# Fitting a helix to a glycine-rich surface on an SMI1/KNR4 protein

How does a binder grip a surface that has few side chains at its centre? The site on this SMI1/KNR4 family protein from Clostridium saccharobutylicum is built around a glycine-rich stretch, where much of what a partner meets is backbone. Aromatic rings and acidic groups lie around it, so a binder has to accommodate greasy and charged surfaces side by side.

We follow a 72-residue minibinder that approaches mainly through its second helix. All structures and outcomes here come from computational prediction, with no assay behind them.

Target sequence: MHKKDIEKFINENEEDAFFTGGIDYIKINDIEKQLCINFPESYKWFLGKYGFGGIFGVEILGCGKGGVPSVIRETERYRKLGLPLDYVVISSSDEWVYCLDLKNGDKHDCKIISWDRNIGFRKIEAESFFQFILEEFKDGKDSWD

Starting binder: SESDREYRRELEKLVEEYKTAMKEVKESKDEDQETKIQRVIWLFKSEFRKLLKKFGRKELADRYPDLLEEIQ

Predicted complex (target, then binder):
């Protein structure tokens, strides 16, 4: 999966999208410092391009224009519930959360895993951030249609 | 029918969640209030369209005409 595939999908379905707008590197660095982690370039691209939001009701956490960034709020909330410090919450279902797995990633990308407060790690949901969000957005469109 | 009653319950729940979320955002007076309002509308539209696909559109137009106008 490549960022151009995501851009194309969003542009083709723009009227069903909501995004707060990209944030600059200084703000991205502030988020990394507060969470005590380093984001992969793939997720930084999302923050820089889109900020916070999604399409067809599928929402990817990030950073809006004001207040506490949603990725910080949810990641810190789940850390209090036992989430490992190397996981970052970026989306959720009714039953579990989806996380960046920074322990097993590199500076370019990481796997996406699902995590539940009762059982912990569930499974690897995607091999990359771009694969994950494109598949989730497409699943959202299928539910919508 | 049973599916009509289930649809009505799901619609009522969705509308109540929308009203609650919107009230909280409007009362918060946060600096980013307008963006949060648009997010609440976006999420509601998204969930409502799923219900329309599942059960049809007639209930919203009949029961919540003002709400339908608001989310246009």
């Amino acid at each position: 999966m490549h960022k151009k595939d995501i851009e194309k999908f969003i542009n083709e379905n723009e009227e069903d999208a909501f995004f707060t707008g990209g944030i600059d590197y200084i703000k991205i660095n502030d988020i990394e410092k507060q969470l005590c982690i380093n984001f992969p370039e793939s997720y930084k691209w999302f923050l820089g391009k889109y900020g916070f939001g999604g399409i067809f009701g599928v929402e990817i956490l990030g950073c809006g224009k004001g207040g506490v960034p949603s990725v910080i709020r949810e990641t810190e909330r789940y850390r209090k519930l036992g989430l490992p410090l190397d996981y970052v919450v970026i989306s959720s279902s009714d039953e579990w959360v989806y996380c960046l797995d920074l322990k097993n990633g590199d500076k370019h990308d990481c796997k996406i895993i699902s995590w539940d407060r009762n059982i912990g790690f569930r499974k690897i949901e995607a091999e990359s951030f771009f694969q994950f969000i494109l598949e989730e957005f497409k699943d959202g469109k299928d539910s919508w249609d | 029918s049973e599916s009509d009653r289930e649809y009505r319950r799901e619609l009522e729940k969705l509308v109540e969640e929308y009203k609650t979320a919107m009230k909280e955002v409007k009362e918060s007076k946060d600096e980013d209030q307008e963006t949060k309002i648009q997010r609440v509308i976006w999420l509601f539209k998204s969930e409502f369209r799923k219900l329309l696909k599942k059960f049809g559109r007639k209930e919203l137009a009949d029961r919540y005409p003002d709400l339908l106008e608001e989310i246009q």

Each step makes substitutions in the parent sequence, meaning the best binder design so far.

## Helix 3 and the charged face of helix 2

The first step is L60D, at a helix 3 leucine with no steady target contact. Against the target, the L60D form is predicted to perform better than the starting design, and it becomes the parent sequence. The aspartate makes no steady contact either, while binder W42 loses its packing with target A17, and binder K53 with target D145. These contacts do not explain the gain.

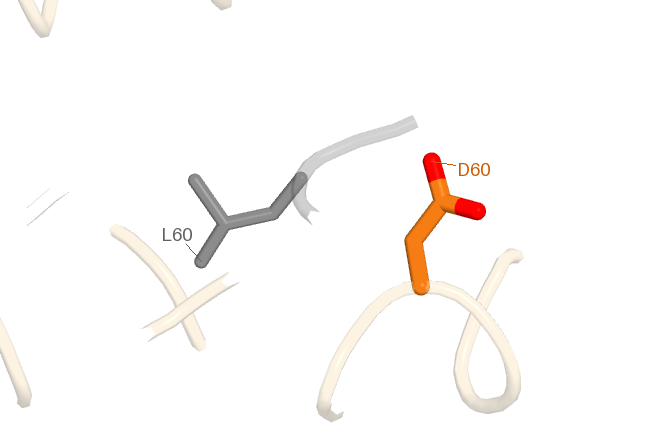
L60D, with the old binder laid onto the new pose, the old side chain gray and the new one orange; target residues, blue in other close-ups, are too distant to draw. In every panel, a dashed line is a polar contact in that particular model; the discussion ignores those that don't recur across predictions.

Q33E/R39Q changes two helix 2 positions. Q33 has no steady partner, whereas R39 lies against target F18 and F52 and forms a salt bridge with E59. Of the two sequences, the better predicted binder is the parent, by far. The variant cannot be placed confidently on the target. Losing the arginine is a plausible cause, though this pair cannot assign blame.

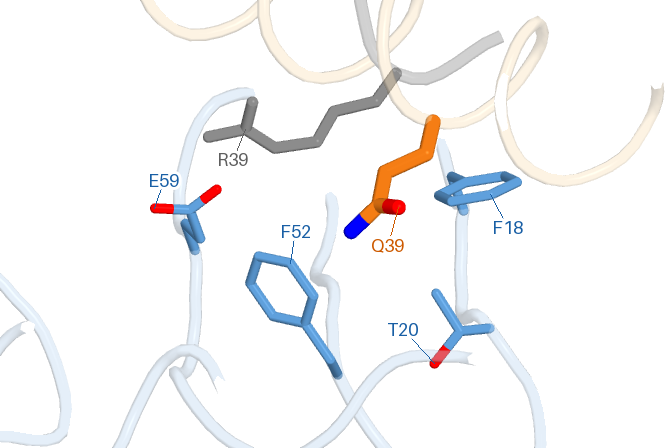
R39Q beside target F18, T20, F52 and E59.

K45A trims a helix 2 lysine that pairs with target D16 and rests against W144. The variant's modelled binding falls far short of the parent's, and no reliable arrangement emerges. Lysine offers both a charged tip and a hydrocarbon stem, and alanine probably replaces neither.

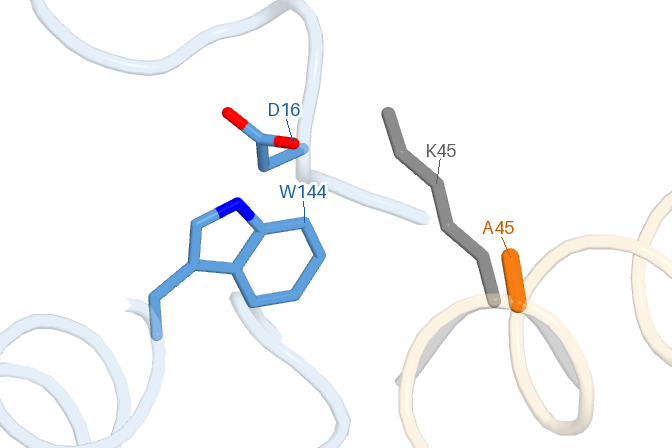
K45A laid onto the earlier design's pose, with target D16 and W144.

R39Q now comes alone, replacing the arginine that meets target F18, F52 and E59. The predicted interface is far less stable, with no dependable placement of the binder. This substitution is therefore damaging even without Q33E, perhaps because glutamine is shorter and uncharged.

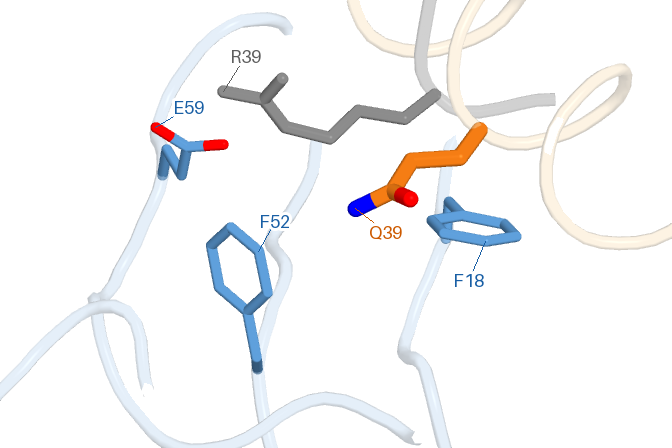
R39Q beside target F18, F52 and E59.

## Around the target's F18

Q38V replaces a helix 2 glutamine that leans on target F18. The variant behaves in prediction as a binder equivalent to the parent sequence and is not carried forward. Valine still meets F18, binder W42 regains target A17, and binder S46 adds a hydrogen bond to the backbone of target F56. The contact at position 38 apparently does not need glutamine's amide.

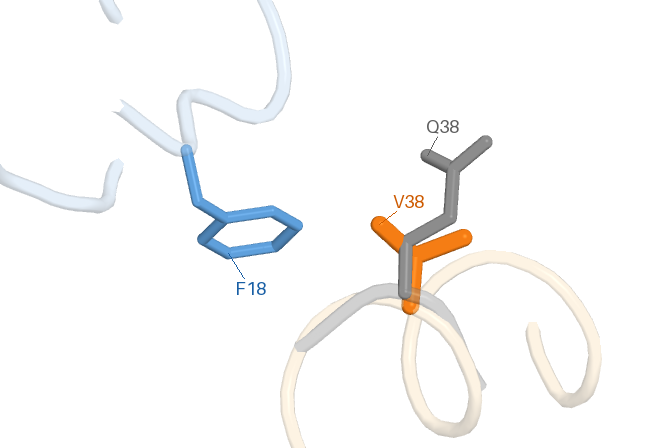
Q38V beside target F18.

R39M puts methionine where arginine contacts target F18, F52 and E59. This form is predicted to perform far worse than the parent sequence, and its position on the target becomes uncertain. Methionine generally suits aromatic neighbours, so a flexible, greasy chain seems insufficient here.

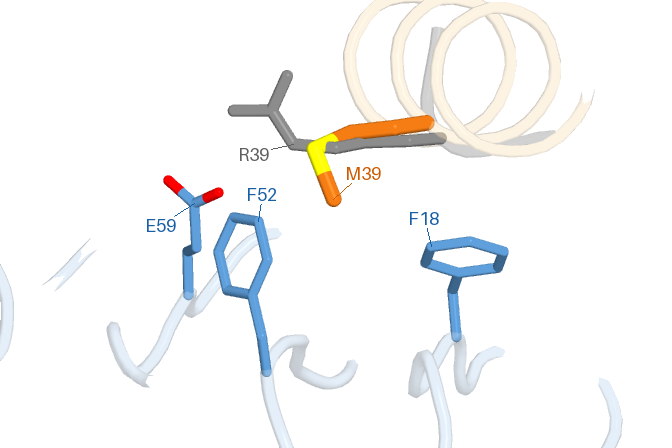
R39M beside target F18, F52 and E59.

Q38K/W42F alters the glutamine beside target F18 and a tryptophan one helical turn away. That tryptophan covers target F18, G54, I55, G57 and E59 and hydrogen-bonds to the backbone of D16. Between parent and variant, the better predicted binder is the variant, and both substitutions are carried forward.

K38 keeps the F18 contact, and F42 covers the same residues without the hydrogen bond. The binder shifts, bringing its S46 against target G57, with a hydrogen bond to that backbone, and its F48 against target W144. A smaller ring may let the helix settle better, and lysine may suit the acidic surroundings, but neither change is isolated.

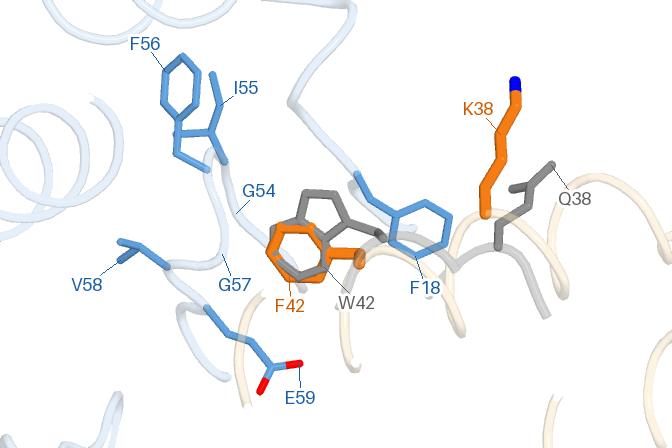
Q38K/W42F with target F18 and the stretch from G54 to E59.

K38M/R39K changes two neighbours that both touch target F18, with R39 also reaching F52. The variant's computed binding underperforms the parent's by a wide margin, leaving no trustworthy bound structure. Lysine preserves the charge at 39, so arginine's reach or flat guanidinium group may matter, although K38M could share responsibility.

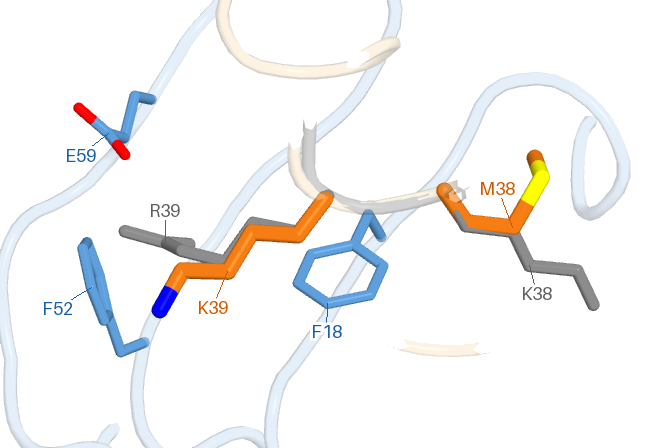
K38M/R39K laid onto the earlier design's pose, with target F18, F52 and E59.

A21E/F42W combines a change at a helix 1 alanine, which lacks steady target contacts, with a return to tryptophan over target F18, G54, I55, G57 and E59. The resulting interface is predicted to be less stable, so the parent sequence stays.

The hydrogen bond to the target's D16 backbone returns, and binder R49 gains a salt bridge to D16. However, the binder moves, separating its S46 from target G57 and its F48 from target W144. This reversal suggests that the larger ring seats the helix less well, though an effect of A21E cannot be excluded.

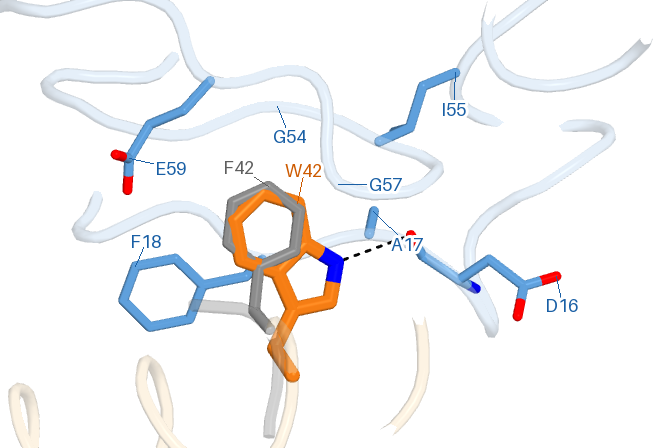
F42W with target D16, A17, F18, G54, I55, G57 and E59.

## Beside the target's W144

F48Y adds a hydroxyl to the helix 2 ring that touches target W144. The variant is modelled as a binder on a par with the parent sequence, which is retained. Tyrosine keeps the W144 contact, suggesting that the ring does the work and the hydroxyl adds little.

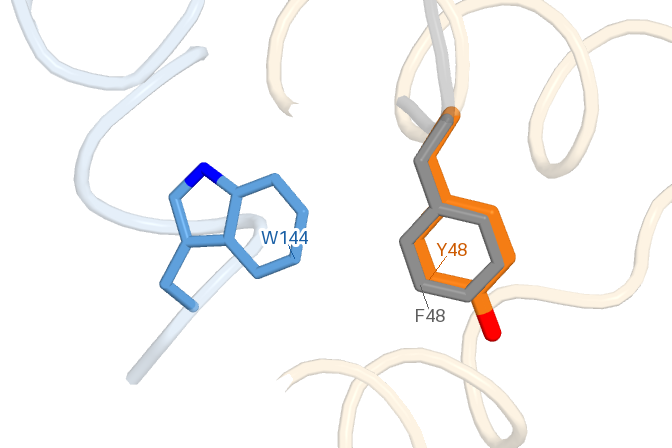
F48Y beside target W144.

R49Y replaces the next residue, an arginine that lies along target G140, S143 and W144, hydrogen-bonds to S143 and forms a salt bridge with D139. Against the target, this form is expected to perform far worse than the parent sequence. No convincing bound arrangement appears. Tyrosine cannot supply the charge, and its rigid ring probably cannot follow the target helix as arginine does.

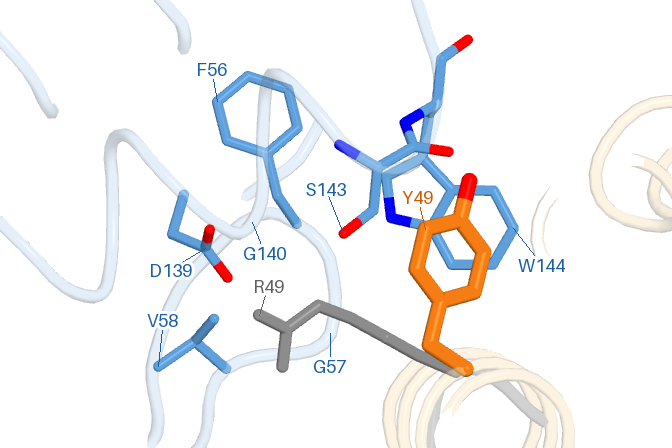
R49Y laid onto the earlier design's pose, with target F56 to V58, D139, G140, S143 and W144.

## The glycine-rich stretch and its flanks

S46A removes the hydroxyl from a helix 2 serine that sits against target G57 and hydrogen-bonds to its backbone. Of the two sequences, the parent is the better predicted binder. Alanine only grazes target F56 and G57. As the binder shifts, its F48 leaves target W144 and its R49 loses the polar links to target D139 and S143. A looser fit at 46 seems to unsettle the neighbouring turn.

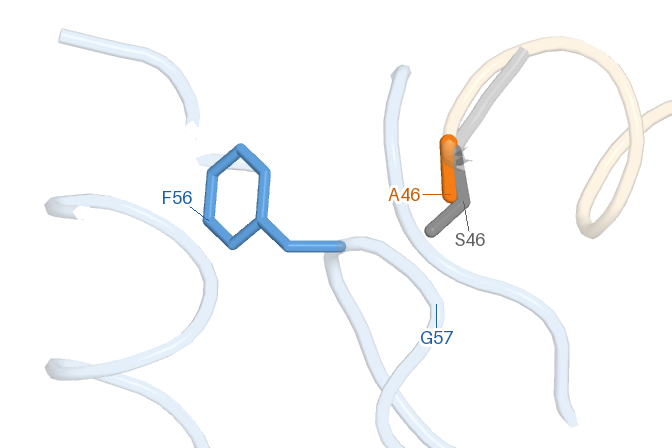
S46A with target F56 and G57, the old binder laid onto the new pose.

F42Y/K54R changes the ring over target F18 and the glycine-rich stretch, along with a helix 2 lysine touching target D94. The variant's predicted binding parallels that of the parent sequence, and neither substitution is kept.

Y42 hydrogen-bonds to the target backbone at G54, I55, G57 and V58, while R54 has no steady partner. In the shifted complex, binder T35 gains target T20, but binder S46 loses G57 and binder F48 loses W144. Gains and losses may cancel: extra hydrogen bonds need not improve an interface.

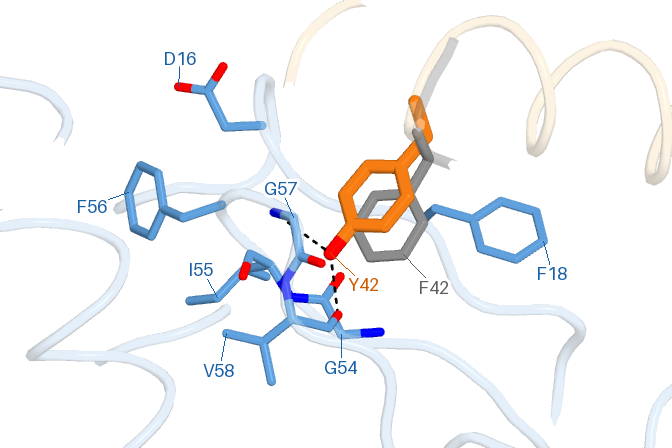
F42Y with target D16, F18 and G54 to V58.

L43I swaps a helix 2 leucine that only brushes target E59 for its isomer. The modelled interface is far less stable than the parent's, and the binder has no reliable placement. So slight a contact does not explain the loss. Branching nearer the backbone might disturb the helix or its packing within the binder.

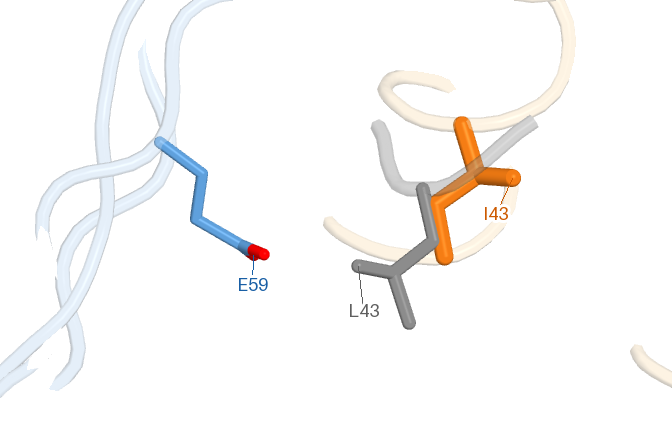
L43I beside target E59.

S46G removes the side chain that touches and hydrogen-bonds to target G57. In prediction, this variant is a weaker binder than the parent sequence. Glycine scarcely reaches G57. Binder K53 picks up target S143, but F42 loses target E59, and R49 again loses its polar links to target D139 and S143. As with alanine, too little side chain may remain to support the helix.

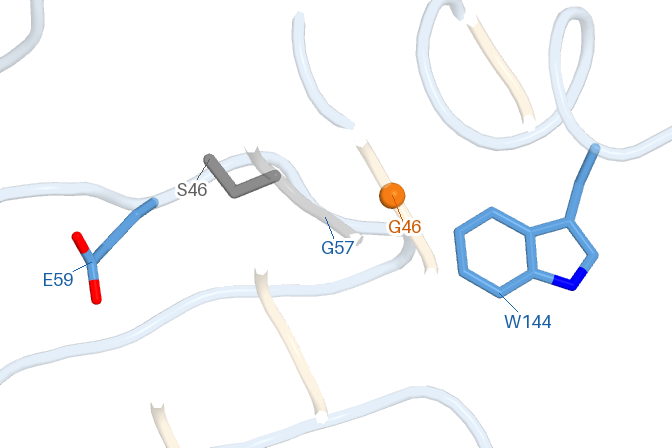
S46G with target G57, E59 and W144.

F48K puts lysine in place of the ring resting on target W144. This form is predicted to perform far worse than the parent sequence, with no well-defined complex. Since tyrosine is tolerated here, the likely requirement is an aromatic surface against the tryptophan.

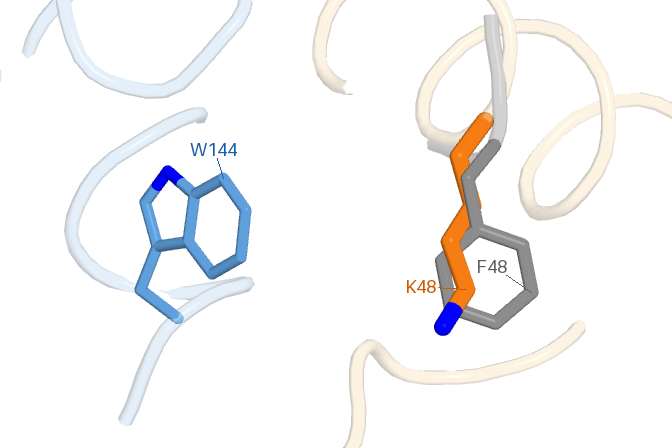
F48K beside target W144.

S46V exchanges the serine, with its packing and hydrogen bond at target G57, for a branched hydrocarbon. Of parent and variant, the better predicted binder is the variant, by a large margin, and it becomes the parent sequence.

Valine touches both G57 and E59 on the target. Binder F42 gains target G53 and loses I55, and binder R49 gains G57, while binder T35 and R39 give up target F18 and F52, respectively. Alanine, glycine and valine all forfeit serine's hydrogen bond, but only valine appears bulky enough to repay the loss with packing.

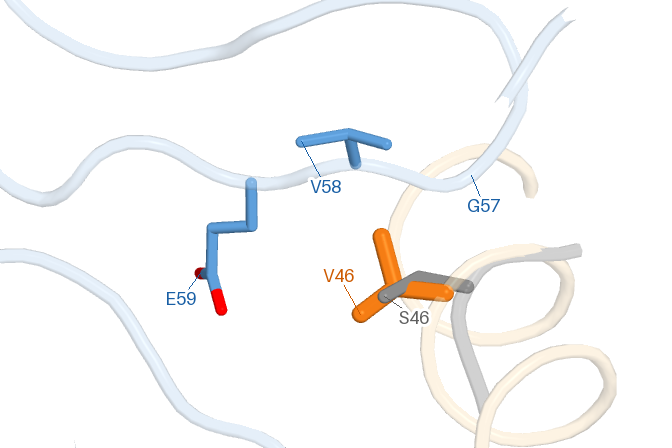
S46V with target G57, V58 and E59.

## What this target wants from a binder

The best design overall is Q38K/W42F/S46V/L60D. It is predicted to bind far better than the starting design, with a confidently modelled interface.

Final binder: SESDREYRRELEKLVEEYKTAMKEVKESKDEDQETKIKRVIFLFKVEFRKLLKKFGRKEDADRYPDLLEEIQ

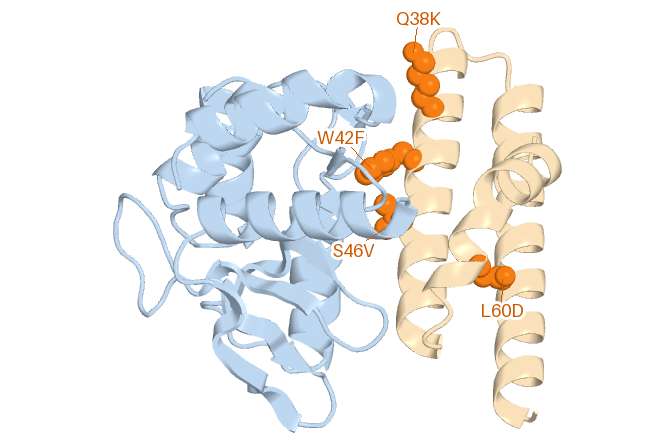
The final complex, with the target pale blue, the binder pale orange and side chains that differ from the start as orange spheres.

The predictions favor a helix that lays hydrophobic side chains across the target's glycine-rich stretch. Binder position 46 does best with valine and poorly with alanine or glycine. At 42, phenylalanine looks preferable to tryptophan and tyrosine looks tolerable, although these comparisons all involve a second substitution.

By the target's F18, they favor arginine at binder position 39, where every variant with glutamine, methionine or lysine fares far worse. Its salt bridge to target E59 is absent from the final model, so shape and packing may matter alongside charge. Position 38 is more permissive.

By the target's W144, they favor a binder with an aromatic ring at 48, lysine at 45 and arginine at 49, which also reaches target D139 and S143. Binder A61 and Y64 add packing against W144, while K50, K53 and K54 make polar links to target S92, D139 and D94, respectively, though none of these is tested alone.

The changes to avoid are those that strip the basic side chains from 39, 45 or 49, remove the ring at 48 or shrink 46. The predictions also favor leucine over isoleucine at 43, even though that position hardly meets the target.